Researcher: How does a nanobody grip a site where aromatic and aliphatic side chains lie among acidic ones? Covering the oily groups can also strip water from the charged ones, which then need partners. The target is a DUF3846 domain-containing protein from Anaerotruncus colihominis.

Target sequence: MKMRILKVEPGQAPYVKDIPNTLESIQEEVGGGFFEQLYVGNGIILCCNDEGKLNGMEPNRRFDNDIIFGPFFLVGDSGFGDFISLTDKQLARGMEAFVALGQSTGN

Starting nanobody: QVQLVESGGGLVQAGGSLRLSCAASGITFRIFSMAWYRQDPGKQRALVARIHTTGIAQYDDSVKGRFTISRDNAKNTVHLQMNSLKPEDTAVYYCNAKTLTRRDNYWGQGTQVTVSS

A model of the two together, with the target as the first chain:
Amino acid sequence: MKMRILKVEPGQAPYVKDIPNTLESIQEEVGGGFFEQLYVGNGIILCCNDEGKLNGMEPNRRFDNDIIFGPFFLVGDSGFGDFISLTDKQLARGMEAFVALGQSTGN
Amino acid sequence: QVQLVESGGGLVQAGGSLRLSCAASGITFRIFSMAWYRQDPGKQRALVARIHTTGIAQYDDSVKGRFTISRDNAKNTVHLQMNSLKPEDTAVYYCNAKTLTRRDNYWGQGTQVTVSS
């Protein structure tokens, strides 16, 4: 089954995407390898590469006094240890948070 | 004060098995993502396996099918069952605990694993 996420790539505006709710798909979306999850609040989880900086991925966005490296996405938290689709309200909140481009400001 | 204490390392023949244990104290264990890292001399620590608070486990490709990470929230322990060991698995293995805020990140002192051919 697919879940609706908000994808954020370095140098790009956030965009809506549907992905399978599988370990493999989640790992692929964060650039391969290990993913990690961070609390955003309001039922939103941020999934990013666990070792993005160490793997030499591009700086993407600032979050919570840190820098997230590589592609990441926002997804809904079921409260039962599983991921679910973002609601429209959560999508709007994620868009506002990440619309500004991060470290990739030049060509 | 947070403590992560690894045990179960040692010298083993290739093809053998070891079970690493990490006992945690001073944390609310169930809200921590737990991991095992390895470190080769002169290199940075590399992630071997992670088990999330929900029980979802991830593995480096080199250990899939051979290693199993597990957690016991009642005993505040995380384990790494290491089967079919190879000389390439020789390293110092570290237990890691972090929350989903990146503000709480703790390490053990490490346990040596040596696999002889």
């Amino acid at each position: 089954m697919k879940m609706r996420i908000l994808k954020v790539e370095p140098g790009q505006a956030p965009y809506v995407k549907d992905i399978p709710n599988t370990l493999e798909s989640i790992q692929e979306e964060v650039g391969g390898g290990f993913f990690e999850q961070l609390y955003v609040g309001n039922g939103i989880i941020l999934c990013c590469n666990d070792e993005g900086k160490l793997n030499g991925m591009e700086p993407n966005r600032r979050f919570d006094n840190d820098i997230i490296f590589g592609p990441f996405f926002l997804v809904g938290d079921s409260g039962f240890g599983d991921f679910i689709s973002l609601t429209d309200k959560q999508l709007a909140r994620g868009m506002e948070a990440f619309v500004a481009l991060g470290q990739s400001t030049g060509n | 004060q947070v403590q992560l204490v690894e045990s179960g390392g040692g010298l083993v023949q290739a093809g053998g098995s070891l079970r690493l244990s990490c006992a945690a104290s001073g944390i609310t264990f169930r809200i921590f993502s737990m991991a095992w890292y390895r470190q080769d001399p002169g290199k940075q620590r590399a992630l071997v396996a992670r088990i999330h608070t929900t029980g979802i486990a991830q593995y480096d490709d080199s250990v899939k099918g051979r290693f199993t990470i597990s957690r016991d929230n009642a005993k505040n322990t995380v384990h790494l069952q290491m089967n079919s060991l190879k000389p390439e698995d020789t390293a110092v293995y570290y237990c890691n605990a972090k929350t989903l805020t990146r503000r709480d990140n703790y390490w053990g002192q490490g346990t040596q694993v040596t696999v002889s051919s």

Modeller: All structures and binding effects here are computed rather than measured. Numbering is sequential along each chain, without an antibody scheme. Initially, the binder's CDR2 lies against target L23, F34 and F35. Its CDR3 pairs with the backbone of target Y39 and forms salt bridges to target E36, D50, D64 and D66. Each round mutates the parent, the best binder so far, and is compared with it.

Researcher: What does T53D+I56M+R102H do?

Modeller: It gives a better predicted binder, which becomes the parent. Binder T53 and I56 have no steady contacts, whereas D53 hydrogen-bonds to target Y39 and M56 rests on target F35. H102 gives up salt bridges to target E36 and D66, but binder R103 takes them over. This round cannot divide the credit.

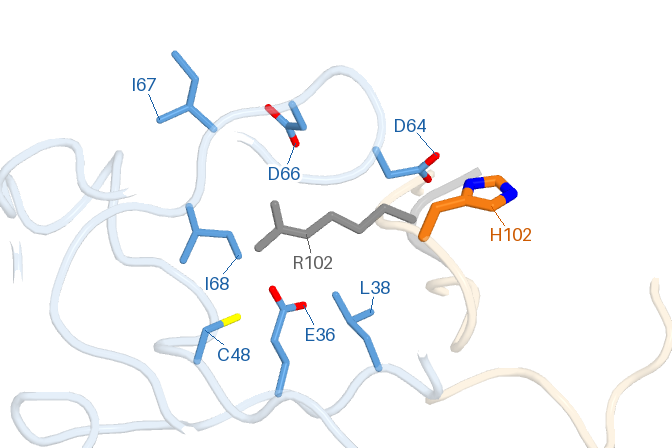
R102H near target E36, D64 and D66, with the old side chain gray, the new one orange and target residues blue. Here and below, any dashes link polar atoms that lie close in one sampled model; the text counts only contacts that most of the models share.

Researcher: And Q58E+K98R?

Modeller: The pair scores below the parent. Binder E58 keeps glutamine's contacts with target L23, Q27, F34 and F35, and R98 keeps lysine's salt bridges to target E36 and D50. Neighbouring contacts are both gained and lost, leaving no clear explanation.

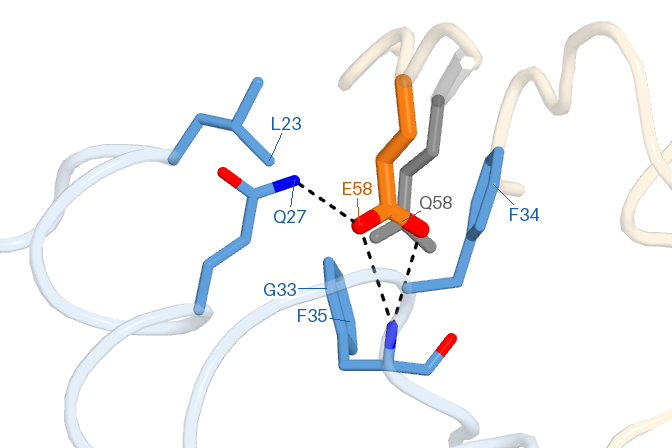
Q58E beside target L23, Q27, F34 and F35.

Researcher: How does D53S fare?

Modeller: It is predicted to be very harmful. Serine loses aspartate's hydrogen bond and packing with target Y39, and binder L100 loses its backbone bond to that tyrosine. Aspartate may help seat both loops on this strand.

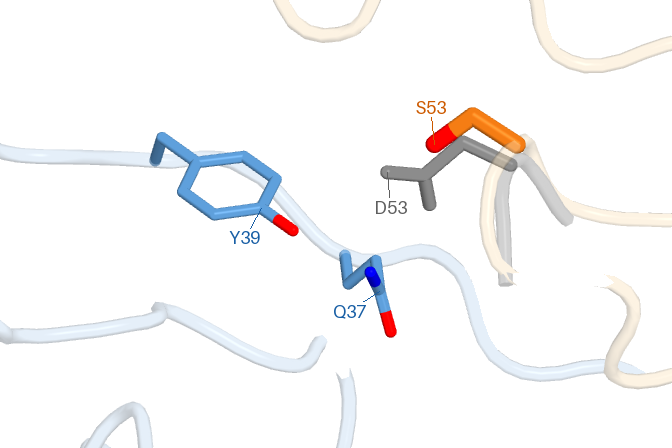
D53S near target Q37 and Y39.

Researcher: What about K98R alone?

Modeller: The calculation strongly disfavors it. Arginine adds a salt bridge to target E51, but the backbone bond to target Y39 disappears, as does binder R103's bridge to target E36. The bulkier group may disturb CDR3 in this parent. The milder loss with Q58E+K98R suggests that E58 partly compensates.

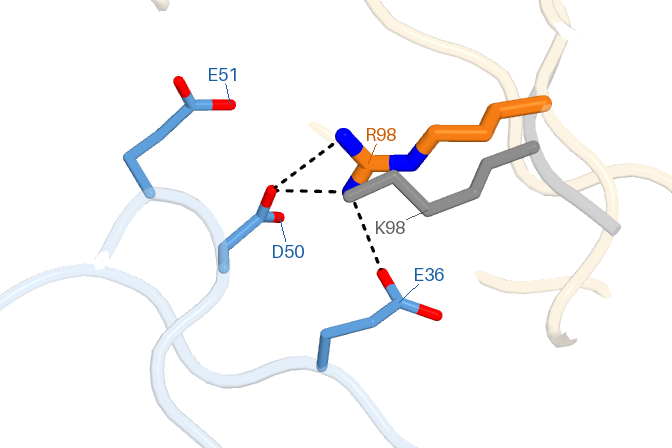
K98R among target E36, D50 and E51.

Researcher: What happens with R50Y+L100M?

Modeller: That makes a much poorer predicted binder, with no reliable placement on the target. Tyrosine cannot reproduce binder R50's salt bridge to target D50, and methionine changes the side chain against target Y39. Either could be responsible.

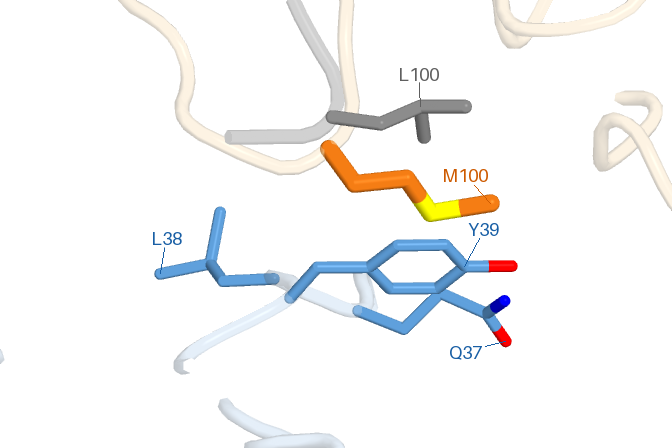
L100M with target Q37, L38 and Y39.

Researcher: And T54R+Q58E+K98R+H102R?

Modeller: This set scores above the parent and replaces it. Where binder T54 only meets target G81, R54 also reaches F83, hydrogen-bonds to Q37 and pairs with D77. Restored binder R102 bridges target E36 and D66, while binder E58 and R98 largely keep their predecessors' contacts. Those two were disfavored together, so T54R, H102R or both probably tip the balance.

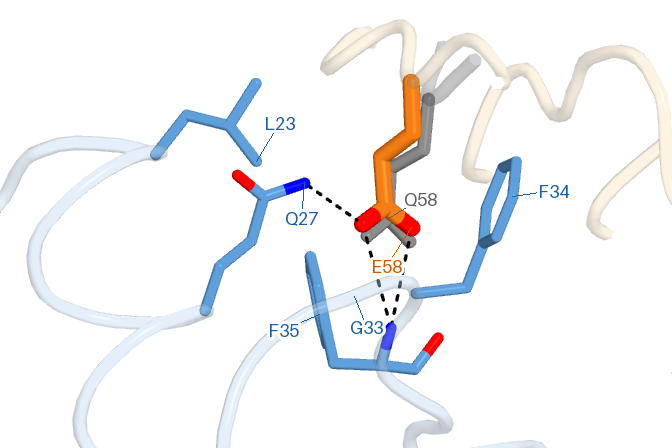
Q58E facing target L23, Q27, F34 and F35.

Researcher: What comes of D53S+M56I+E58Q?

Modeller: It is expected to hurt badly. Serine drops binder D53's hydrogen bond, now made to target Q37. Isoleucine keeps target F35 but loses methionine's reach to I26 and F83. Binder Q58 matches glutamate's contacts, so the visible losses point toward the other mutations.

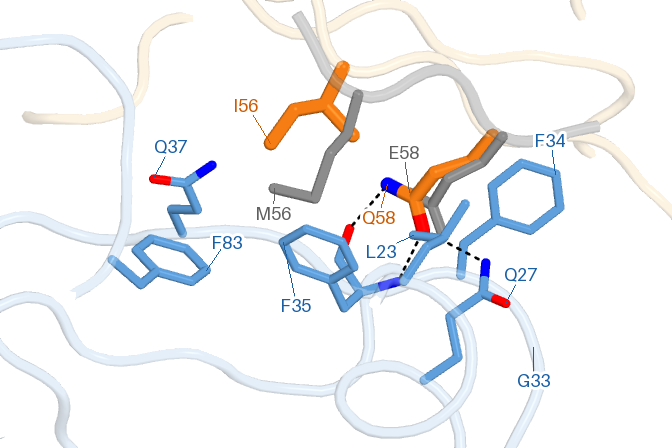
E58Q+M56I near target L23, Q27, F35 and F83.

Researcher: How about L100G+T101S?

Modeller: The calculation favors the pair, and both are carried forward. Glycine sheds leucine's packing against target Q37, L38 and Y39 but retains the backbone hydrogen bond to Y39. Binder S101 and T99 now lie against that tyrosine. Backbone pairing needs no side chain, and less bulk may let the loop settle, though neither mutation is isolated.

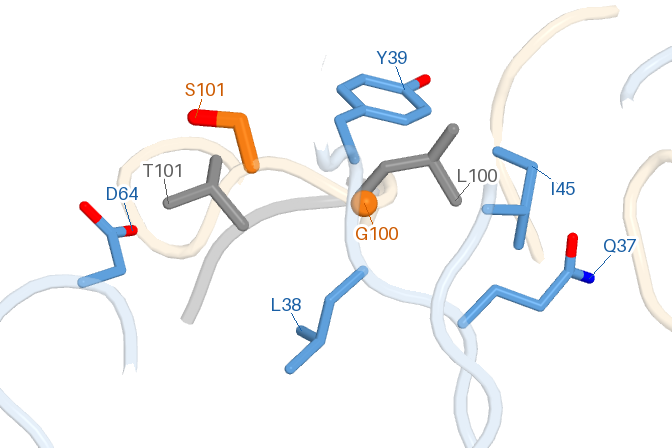
L100G+T101S along target Q37, L38 and Y39.

Researcher: What does M56L+G100E give?

Modeller: A far poorer predicted binder. Leucine loses methionine's contact with target I26. Glutamate adds packing along target Q37 to Y39, but binder D53 loses its bond to target Q37 and binder T99 leaves target Y39. Crowding, or negative charge near an acidic surface, may outweigh the added contact.

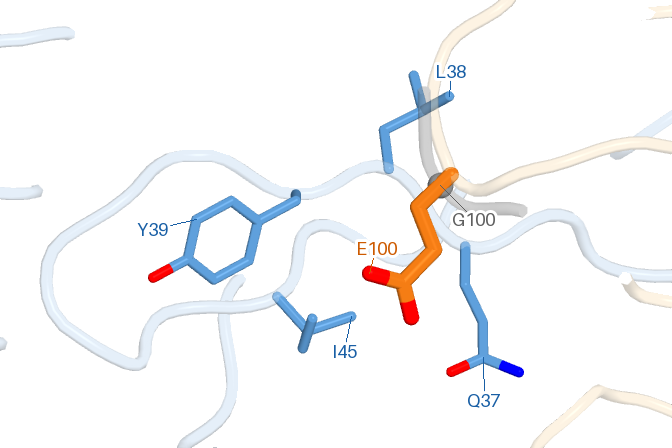
G100E beside target Q37, L38 and Y39.

Researcher: And H52F+S101I?

Modeller: It scores far below the parent, and its bound position is uncertain. Binder H52 touches target F35 and hydrogen-bonds to Q37, a bond phenylalanine cannot make. Isoleucine adds bulk where serine meets target Y39. Both are plausible causes.

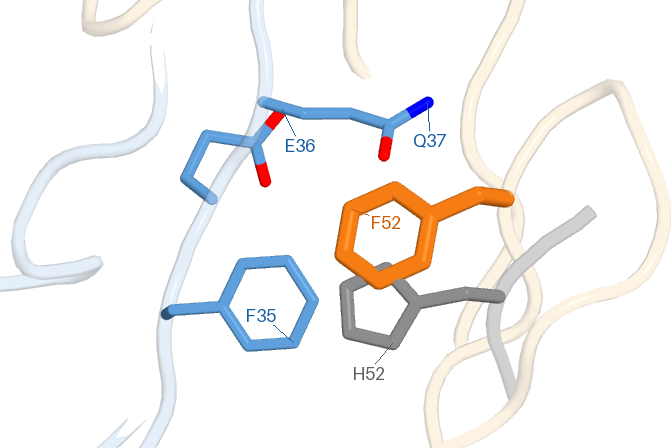
H52F with target F35, E36 and Q37.

Researcher: What about S33F+R50V+M56L+G100S?

Modeller: Together they are predicted to be harmful. Binder F33, V50 and S100 gain packing against target Q37, F34 and L38, respectively. However, valine forfeits arginine's salt bridge to target D50, leucine misses target I26, and binder D53 and R54 lose their hydrogen bonds to target Q37. The new packing apparently fails to repay those losses.

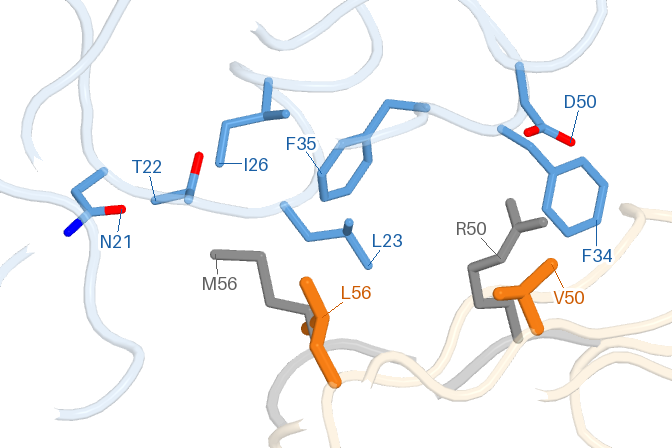
M56L+R50V near target L23, I26, F34, F35 and D50.

Researcher: How does Y59L compare?

Modeller: It is predicted to be harmless, scoring about level with the parent, which stays. Tyrosine and leucine both only graze target F34, so little seems to depend on this side chain.

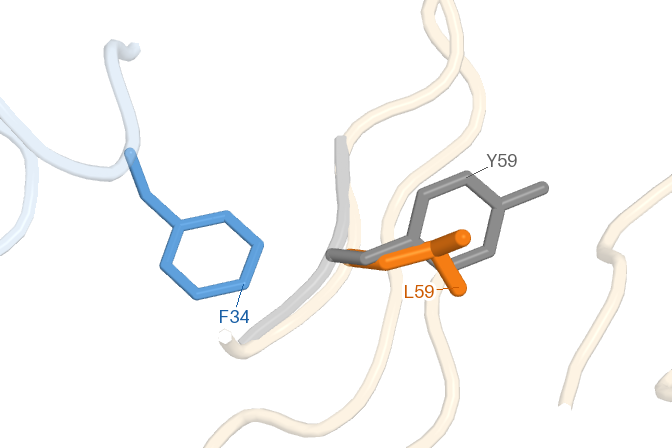
Y59L beside target F34.

Researcher: And E58M+G100L?

Modeller: The calculation strongly disfavors it and finds no dependable binding arrangement. Methionine lacks the carboxylate of binder E58, which hydrogen-bonds to target Q27 and the F35 backbone. Earlier parents accommodate L100, making E58M the likelier cause.

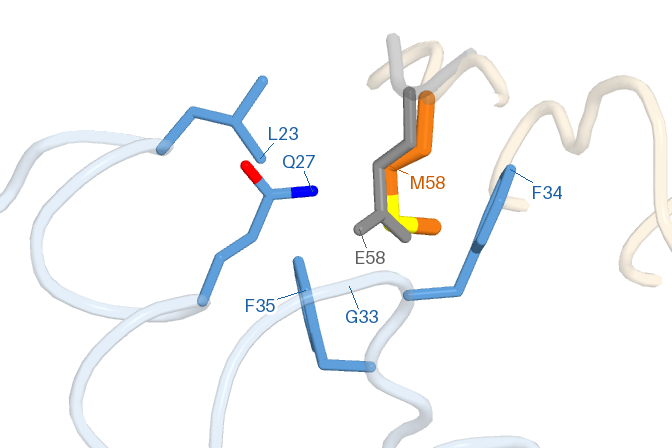
E58M with target L23, Q27, F34 and F35.

Researcher: What follows from R54E+A57G+G100D?

Modeller: These mutations are expected to hurt greatly, and no convincing complex emerges. Glutamate reverses the charge that pairs with target D77, and aspartate brings another acid toward the site, so repulsion is plausible. Binder A57 only skims target L23, though glycine could loosen the loop.

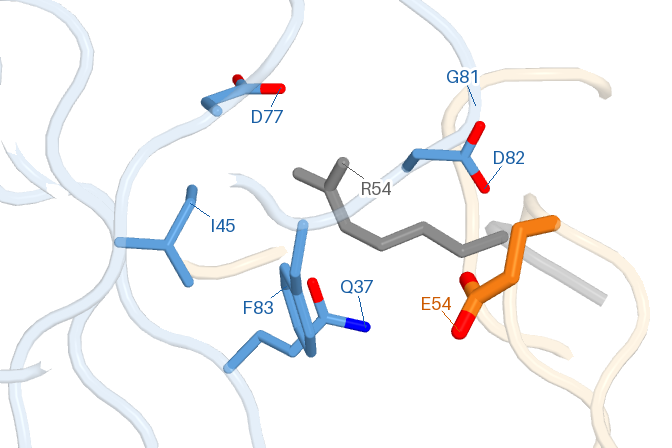
R54E, overlaid on the parent's pose, near target Q37, D77, D82 and F83.

Researcher: What about R54I?

Modeller: It is predicted to be helpful and joins the parent. Isoleucine gives up arginine's salt bridge to target D77 and hydrogen bonds to Q37 and the D82 backbone, and nestles against target G81, D82 and F83. A compact nonpolar group may cover this loop without the cost of dehydrating a charge. Evidently the salt bridge is dispensable in the model.

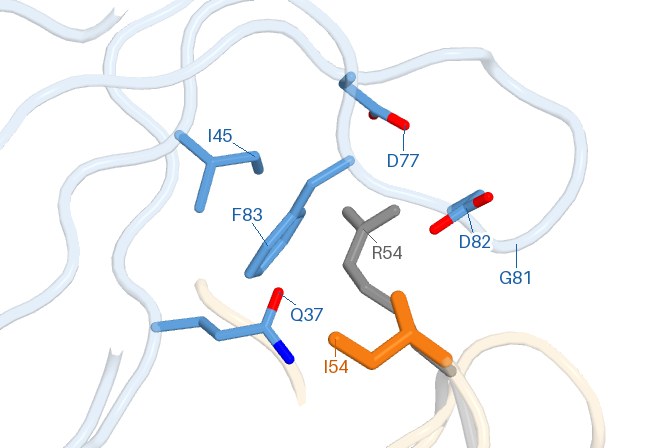
R54I beside target D77, G81, D82 and F83.

Researcher: How does Y59N+G100S+R102M fare?

Modeller: It scores far below the parent, without a trustworthy pose. Methionine cannot keep binder R102's salt bridge, now to target D64, and serine may constrain the backbone at binder position 100. Position 59 only brushes target F34. An earlier parent tolerates H102, so the lost charge is at most a tentative explanation.

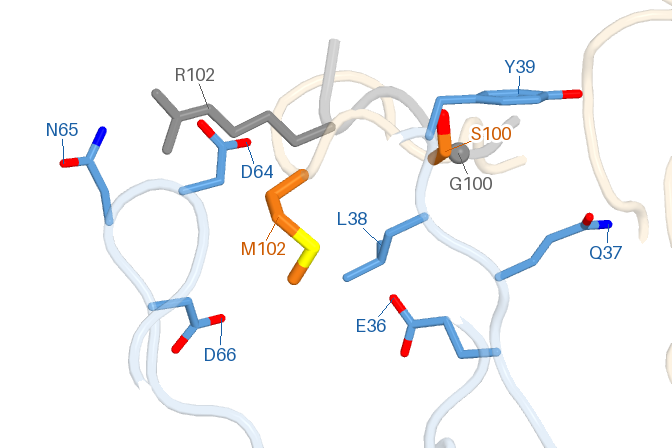
G100S+R102M near target E36, Y39, D64 and D66.

Researcher: And M56I alone?

Modeller: That is a poorer predicted binder. Methionine spans target N21, T22, L23 and I26, whereas isoleucine reaches only L23. Binder R102 also loses its bridge to target D64. A long, flexible side chain seems to fit this patch better than a branched one.

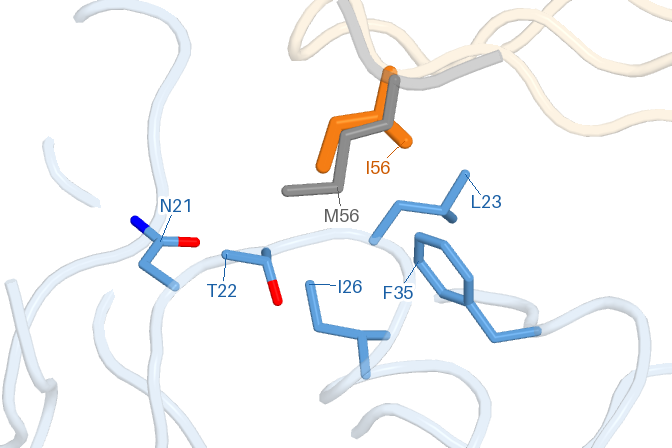
M56I beside target N21, T22, L23 and I26.

Researcher: What does E58M do alone?

Modeller: It is predicted to be very harmful, and the nanobody can no longer be placed reliably. Glutamate and glutamine both lie against target L23, F34 and F35 while hydrogen-bonding to Q27 and the F35 backbone. Methionine offers similar length without their polar ends, suggesting that those bonds matter.

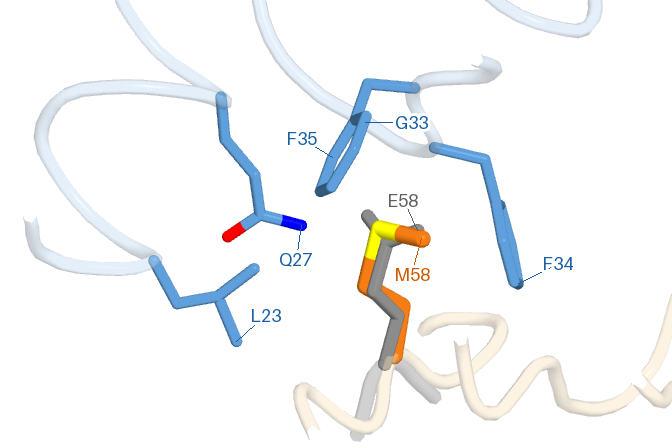
E58M near target L23, Q27, F34 and F35.

Researcher: Which design comes out best overall?

Modeller: The parent produced by R54I, a far better predicted binder than the start, with a confidently modelled interface. It carries T53D+T54I+I56M+Q58E+K98R+L100G+T101S.

Final nanobody: QVQLVESGGGLVQAGGSLRLSCAASGITFRIFSMAWYRQDPGKQRALVARIHDIGMAEYDDSVKGRFTISRDNAKNTVHLQMNSLKPEDTAVYYCNARTGSRRDNYWGQGTQVTVSS

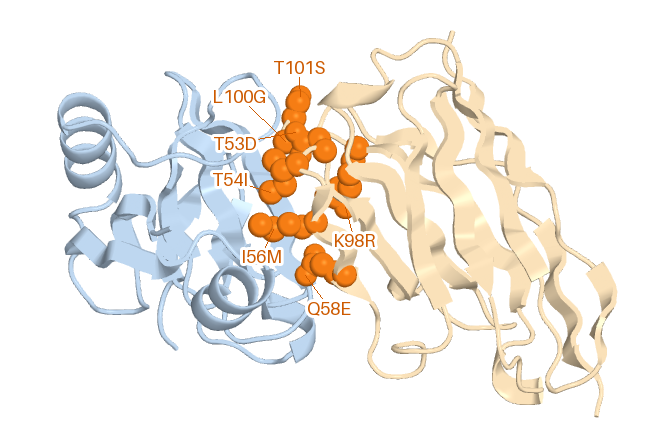
The final complex, with the target pale blue, the binder pale orange and side chains that differ from the start as orange spheres.

Researcher: So what does this target want from a binder?

Modeller: The predictions favor a CDR2 that mixes hydrogen bonding with nonpolar packing. Single mutations support aspartate at binder position 53, near target Q37 and Y39; isoleucine at 54, against the target's G81 to F83 loop; flexible methionine at 56, by target L23 and I26; and a hydrogen-bonding residue such as glutamate at 58, facing target Q27 and F35.

With less direct support, they favor keeping binder R50 opposite target D50, binder H52 by target F35 and Q37, and small residues at binder 100 and 101, where the loop pairs with the backbone of target Y39. Binder R98 and R102 meet the target acids E36 and D64, although K98R alone is disfavored in an earlier parent.

The calculations argue against removing the polar end at binder 58, shortening 53 to serine or branching 56. Combinations that put acids at binder 54 or 100, or replace R50 or H52, also score poorly.